Mutating a minibinder against a bacterial stress-response A/B barrel protein

The starting design was a 93-residue minibinder modelled with its sheet against a helical patch of the target, a bacterial stress-response A/B barrel domain-containing protein. All structures and outcomes here were computed, and none was measured.

Target sequence: MFQILGAGMLVAATLLPAQAQQTTAAAERRFLHHVFFTLKRPGNAEDRAKLIAALQKLAATPTIRSYQIGQHAGTTRDVVQRGYDLSWTVAFDSPADQEAYQDHPIHLDFVRDNAALWSKVVVYDTVPAG

Starting design: MEIDFVSEDGDRWRLNPRPPELIREGRELFAPVVLEAPDGRRIHLYLFLPYDPDDPSDDSNVLAVAEALPPEVNEAMIRRVIRRLREAGVLPS

Co-folded model of the target and the binder:
Amino acid sequence: MFQILGAGMLVAATLLPAQAQQTTAAAERRFLHHVFFTLKRPGNAEDRAKLIAALQKLAATPTIRSYQIGQHAGTTRDVVQRGYDLSWTVAFDSPADQEAYQDHPIHLDFVRDNAALWSKVVVYDTVPAG
Amino acid sequence: MEIDFVSEDGDRWRLNPRPPELIREGRELFAPVVLEAPDGRRIHLYLFLPYDPDDPSDDSNVLAVAEALPPEVNEAMIRRVIRRLREAGVLPS
Repeated sequence: MFQILGAGMLVAATLLPAQAQQTTAAAERRFLHHVFFTLKRPGNAEDRAKLIAALQKLAATPTIRSYQIGQHAGTTRDVVQRGYDLSWTVAFDSPADQEAYQDHPIHLDFVRDNAALWSKVVVYDTVPAG
Repeated sequence: MEIDFVSEDGDRWRLNPRPPELIREGRELFAPVVLEAPDGRRIHLYLFLPYDPDDPSDDSNVLAVAEALPPEVNEAMIRRVIRRLREAGVLPS
């Protein structure tokens, strides 16, 4: 059996890499990494709790500026995406900091130990539009 | 370590693996690899492969995990990546 866990089409790149002199409003210009997990066993409370605890450990990664571990808010308009169980929204100062997070041993441990918990991941990476 | 890789379509990629790790009581390999596309995009791929010292090239139960998976990184591409990593000595063969 060959399984691929991952999904989504994302244009993740920031186009503003070399702004070493721009320290002012840069604190409000976040790279946001929005991750939505679908559990392999929907409704399994133990798996859900394990993923939450694992995300809390992942939050210790040094390049993370802020994070939220979330769940579906229960809103019902037709445009609201409902096909996930937990969200992981993370702010970084730059695309390079997000890349360092991807390579960090804490992140590698997270994937190694927890990838069996989910069947699907959707990622949206964003920067301020203007 | 950086490994040259040519896809089925003839595109030139680069593979940047981490050393694989034995897990699950030595019955599985965890093998992170970064794929660098011809346009410079980086795809973080995490491979879980069965490990049997008597049949180390078994790929019948491969799990490939990625946070972003473009359409060109499909099952056939990933199987070619695994084969290339074996040829390079990163994965057992």

The binder's Glu21, Ile23, Phe30 and Phe48 gathered around target Arg112, while its Pro32 and Tyr46 rested on target Leu108. Binder Arg18, Arg42, His44 and Glu67 made polar contacts along the target's Glu99, Gln102 and Asp103. Separately, a binder loop from Ser60 to Ala66 paired backbone to backbone with the target's N-terminus. Each variant was built on and compared with the baseline, meaning the best design up to that point. All mutations were in the binder.

1. Phe30Lys came out far behind the starting design in the prediction. The phenylalanine ring had lain against target Arg112, and with lysine there was no reliable placement of the binder. Replacing a flat packing surface with a positive charge beside an arginine probably cost contact and added repulsion.

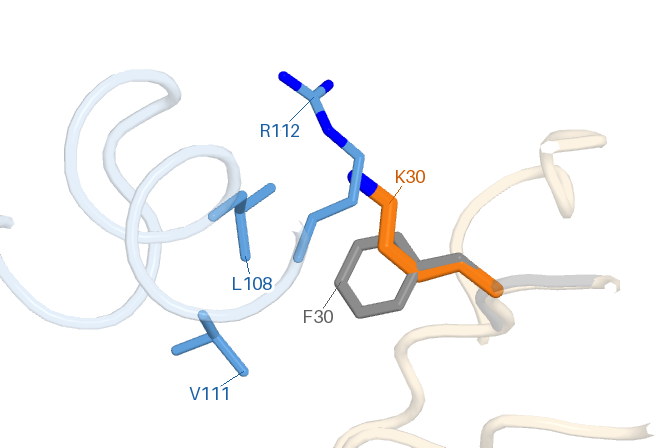
Phe30Lys overlaid on the earlier pose, with the old side chain gray, the new one orange, and target Leu108, Val111 and Arg112 blue. In every panel, a dashed line is a polar contact in that particular model; a bond that most other predictions lack is treated as absent in the text.

2. Phe30Glu + Arg42His also fell far behind, without a trustworthy model of the complex. It removed both the ring on target Arg112 and the salt bridge to target Glu99. Glutamate could in principle pair with Arg112, but any such benefit failed to rescue the combination.

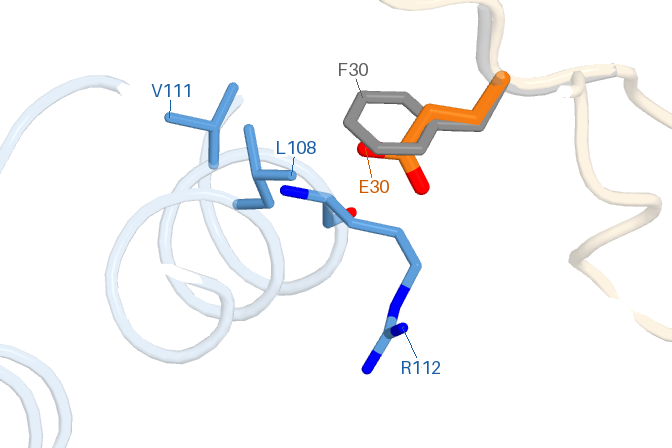
Phe30Glu on the earlier pose, beside target Leu108, Val111 and Arg112.

3. Leu69Gln came out about level, so the baseline stayed. Leucine had touched target Ile4, whereas glutamine found no consistent partner. Elsewhere, binder Arg18 gained contact with target Leu108 and binder Val65 lost it with target Ala115. Either the Ile4 contact mattered little or these changes offset one another.

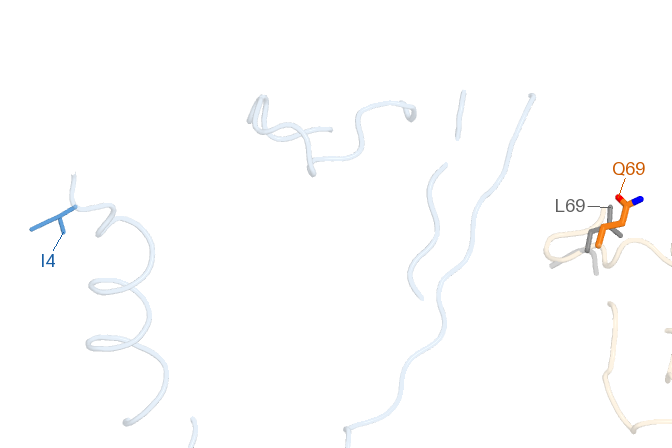
Leu69Gln shown with target Ile4.

4. With Leu63Met + Asn74Leu, the prediction put the design far behind. Leu63 had rested against target Gln3 and Leu5, and Asn74 had only grazed target Ile4. The variant could not be placed with confidence, and those old contacts offered no clear explanation.

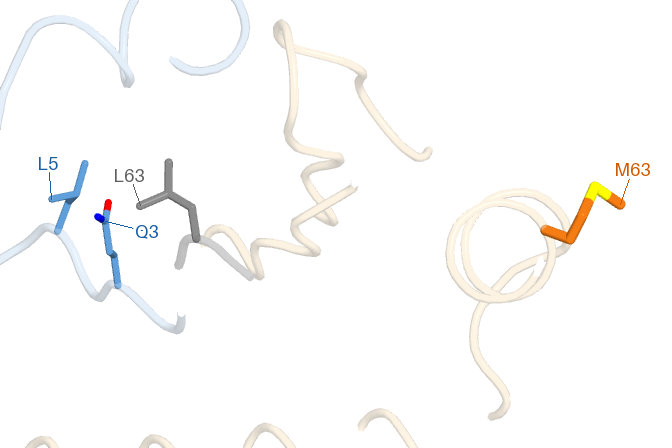
Leu63Met superimposed on the earlier pose, near target Gln3 and Leu5.

5. Arg18Tyr + Glu67Phe came out ahead in the prediction and became the baseline. Arg18 had hydrogen-bonded to the backbone of target Asp103; tyrosine also bonded to that residue and leaned on target Leu108. Position 67 traded a hydrogen bond to target Gln102 for packing against target His107, Val111, Trp118 and Val121, and binder His44 gained a hydrogen bond to Asp103. Covering that largely nonpolar patch with a ring plausibly helped, although the two mutations shared the credit.

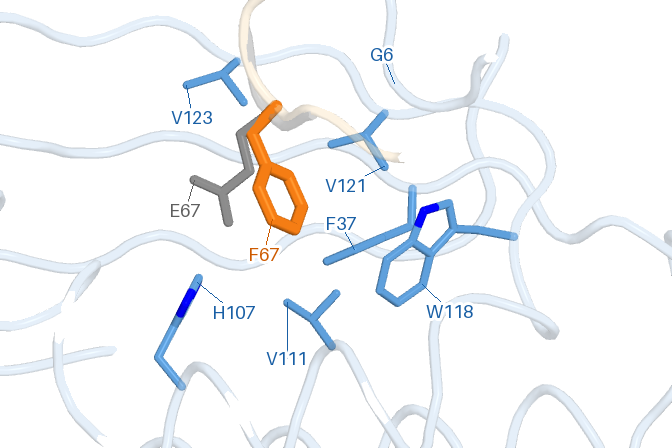
Glu67Phe among target residues including His107, Val111, Trp118 and Val121.

6. Arg42His alone landed behind the new baseline. Arginine had by now formed salt bridges with both target Glu99 and Asp103, while histidine managed only a hydrogen bond to Glu99. A shorter, mostly neutral side chain seemed a poorer match for this acidic pair.

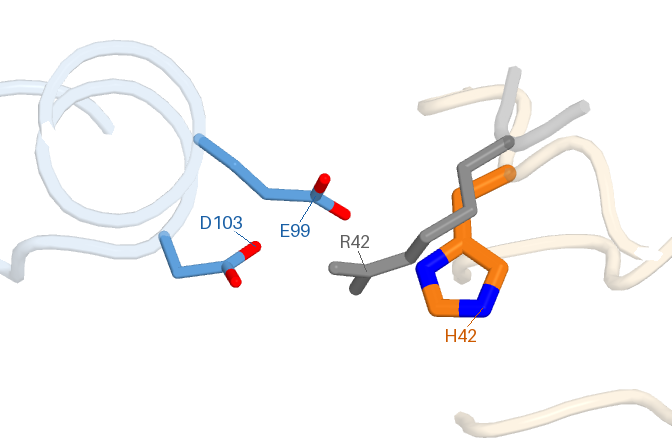
Arg42His with target Glu99 and Asp103.

7. Asn61Ile + Leu63Val moved ahead in the prediction, and both mutations were carried forward. Asn61 had just brushed target Met1 and Leu63 had contacted target Gln3 and Leu5, yet neither replacement kept a lasting hold on the target. The binder shifted position, and its Tyr46 lost a hydrogen bond to target His107. The contacts did not explain the gain, though the beta-branched residues may have altered the loop's preferred shape.

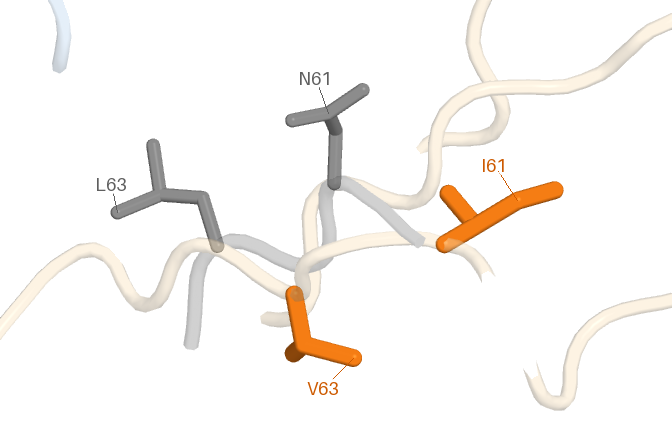
Asn61Ile + Leu63Val with the old binder overlaid on the new pose and no target residue near enough to draw.

8. Glu21Val dropped far behind. Glutamate had formed a salt bridge with target Arg112, whereas valine scarcely reached it, and the binder sat differently. Losing the charge pair was the likely cause, suggesting that nonpolar neighbours alone did not satisfy this arginine.

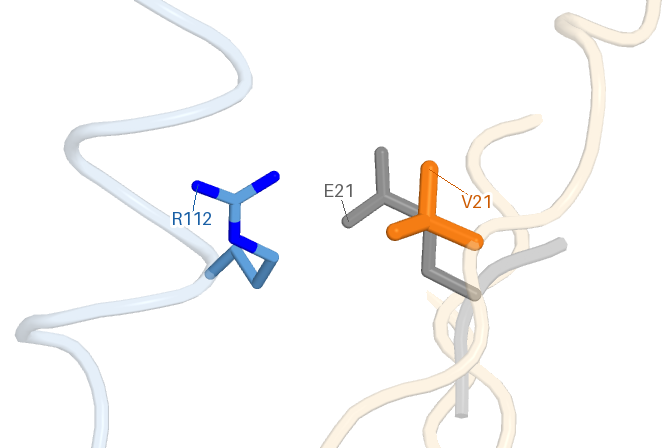
Glu21Val next to target Arg112.

9. The prediction placed Arg42His + Tyr46Trp far behind, with no dependable arrangement of the two chains. Arg42 had bridged target Glu99 and Asp103, and Tyr46 had sat on target Val111. Histidine had already hurt on an earlier baseline; the larger tryptophan may have added crowding, but its effect was not isolated.

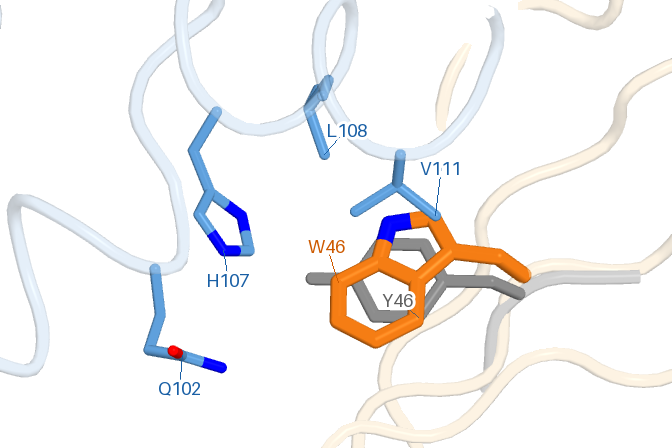
Tyr46Trp on the earlier pose, with target Gln102, His107, Leu108 and Val111.

10. Arg42Tyr + Phe67Leu finished far behind as well. It gave up the charge facing target Glu99 and Asp103 together with the ring against target Val111, Trp118 and Val121. The modelled complex was too uncertain to show new contacts, and either loss could have been responsible.

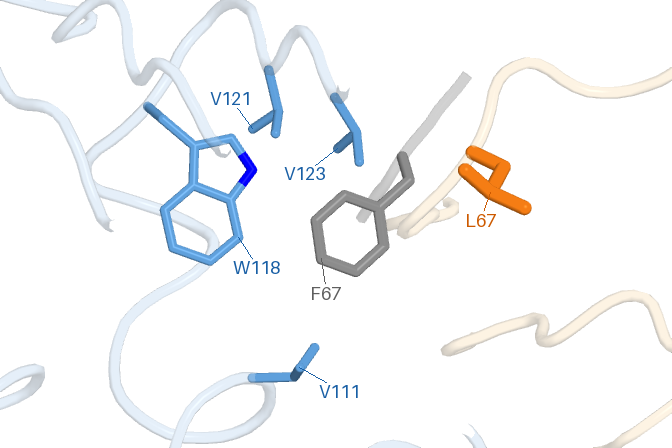
Phe67Leu overlaid on the earlier pose, by target Val111, Trp118, Val121 and Val123.

11. Glu21Tyr + Tyr46His came out far behind and yielded no convincing binding geometry. Tyrosine could not reproduce Glu21's salt bridge to target Arg112, which fitted the result with valine. Histidine was also smaller and more polar than the tyrosine that had covered target Val111, though its share remained unknown.

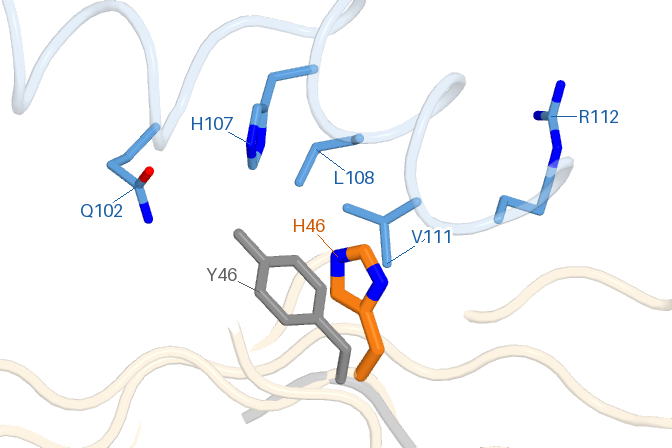
Tyr46His set on the earlier pose, amid target Gln102, His107, Leu108, Val111 and Arg112.

12. For Phe30Met + Arg42Asn, the predicted result was far behind the baseline. Phe30 had spanned target Val111 and Arg112, and Arg42 had paired with target Glu99 and Asp103; no reliable pose emerged afterwards. Losing the charge might have been enough, so this said little about methionine at position 30.

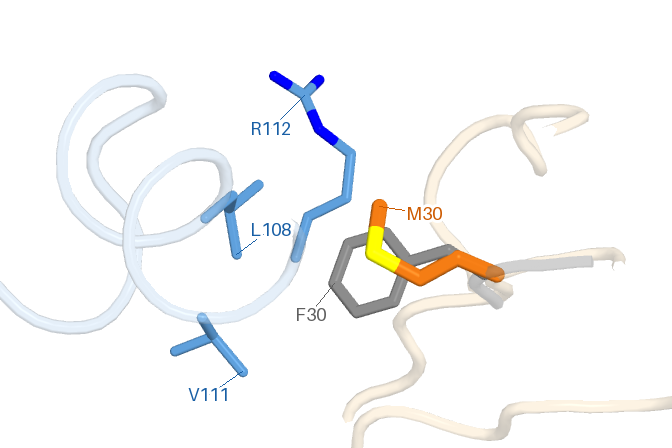
Phe30Met on the earlier pose, facing target Leu108, Val111 and Arg112.

13. Phe30Arg left the design far behind, its position on the target unresolved. Like lysine, arginine put a positive charge where the ring had met target Arg112, and here the ring had also covered target Val111. The two single mutations together suggested that a cation was a poor substitute for that surface.

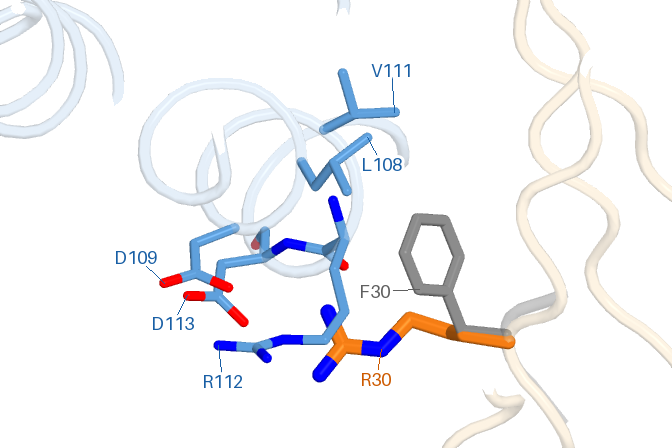
Phe30Arg superimposed on the earlier pose, with target Leu108, Asp109, Val111, Arg112 and Asp113.

14. Glu21Tyr + Ile23Val trailed far behind in the prediction. Both original residues had engaged target Arg112, glutamate through charge and isoleucine through packing. The new contacts could not be determined. The missing salt bridge was again a likely cause, leaving the cost of trimming Ile23 open.

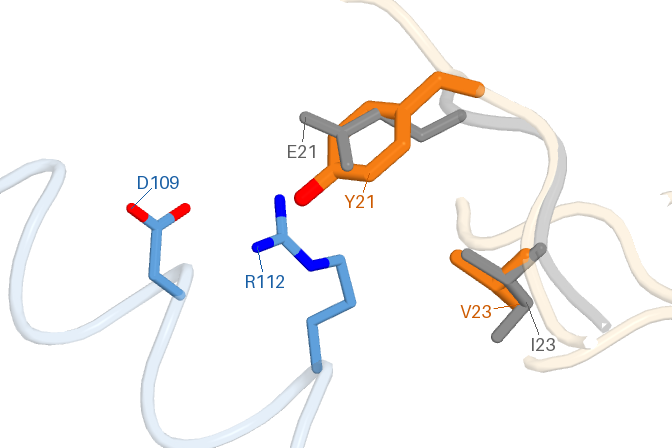
Glu21Tyr + Ile23Val on the earlier pose, near target Asp109 and Arg112.

15. On its own, Arg42Tyr came out far behind, with no credible docking. Tyrosine could donate a hydrogen bond but offered no positive charge to replace arginine's salt bridges with target Glu99 and Asp103. As with histidine, polarity alone appeared insufficient.

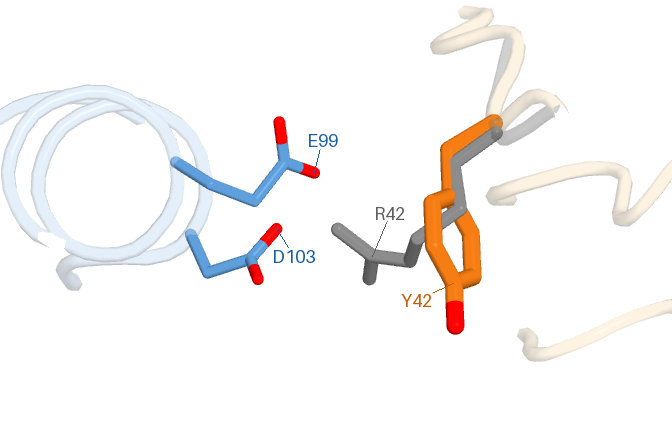
Arg42Tyr overlaid on the earlier pose, opposite target Glu99 and Asp103.

16. Pro32Ala came out ahead in the prediction and joined the baseline. Proline and alanine each made only glancing contact with target Leu108, so the interface gave no direct explanation. The position lay in a strand, where restoring a backbone NH and lifting proline's geometric restriction may have suited the sheet.

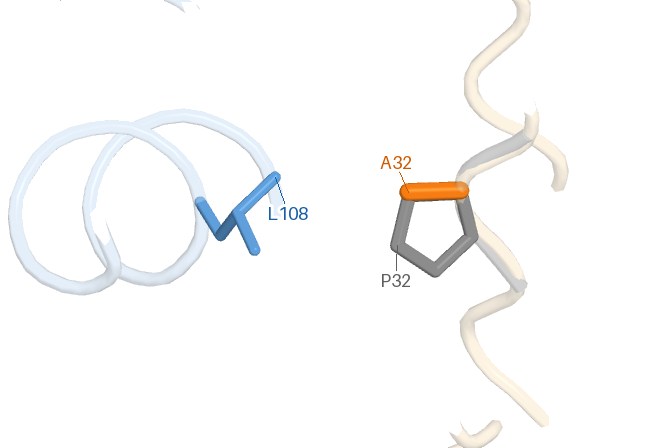
Pro32Ala near target Leu108, with the old binder overlaid on the new pose.

17. Phe67Leu by itself fell far behind. Phenylalanine had reached target Val111, Trp118 and Val121, of which leucine kept only Val121. Since both side chains were hydrophobic, the ring's size and flat shape were probably what this patch required.

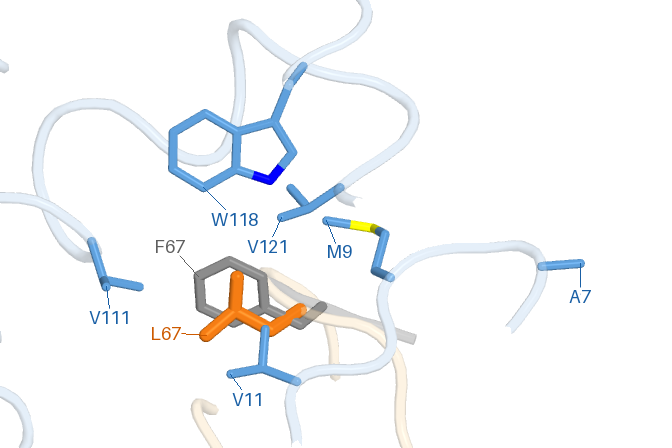
Phe67Leu with target residues including Val111, Trp118 and Val121.

18. Arg42Glu + Glu75Leu was predicted to come out far behind, and the binder had no well-defined place on the target. Glu75, in a binder helix, had made no regular target contact. Reversing the charge that had paired with target Glu99 and Asp103 was the likelier problem, although an effect of leucine on the binder itself could not be excluded.

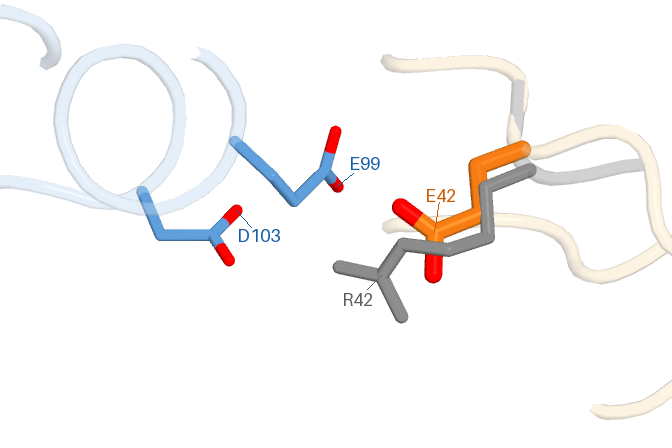
Arg42Glu on the earlier pose, alongside target Glu99 and Asp103.

The best design overall was variant 16, which carried Arg18Tyr + Pro32Ala + Asn61Ile + Leu63Val + Glu67Phe. It came out far ahead of the start in the prediction, with a confidently modelled interface.

Final design: MEIDFVSEDGDRWRLNPYPPELIREGRELFAAVVLEAPDGRRIHLYLFLPYDPDDPSDDSIVVAVAFALPPEVNEAMIRRVIRRLREAGVLPS

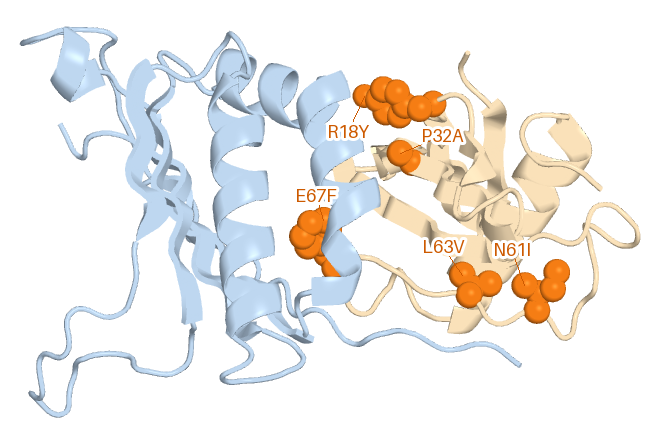
The whole final complex, with the target pale blue, the binder pale orange and the side chains that differ from the start as orange spheres.

The predictions favored a binder that covered the target's helical face from Glu99 to Ala115 and reached on to Trp118 and Val121. The initial pairing with the target's N-terminus was absent from the final interface. Single mutations gave the clearest support to four binder positions: an acid at 21 for target Arg112, an arginine at 42 for target Glu99 and Asp103, a phenylalanine rather than a cation at 30 against target Val111 and Arg112, and an aromatic ring at 67 across target Val111, Trp118 and Val121.

Around these, binder Tyr18 and Tyr46 covered target Leu108, binder Ile23 and Phe48 flanked target Arg112, and binder His44 met target Gln102, though none was tested alone. The predictions also preferred alanine to proline at binder position 32, and the binder's Ile61 and Val63 as a pair, despite little or no direct contact. The changes to avoid, by the same predictions, were removing the charge at 21 or 42, putting a positive charge at 30, and shrinking the ring at 67 to leucine.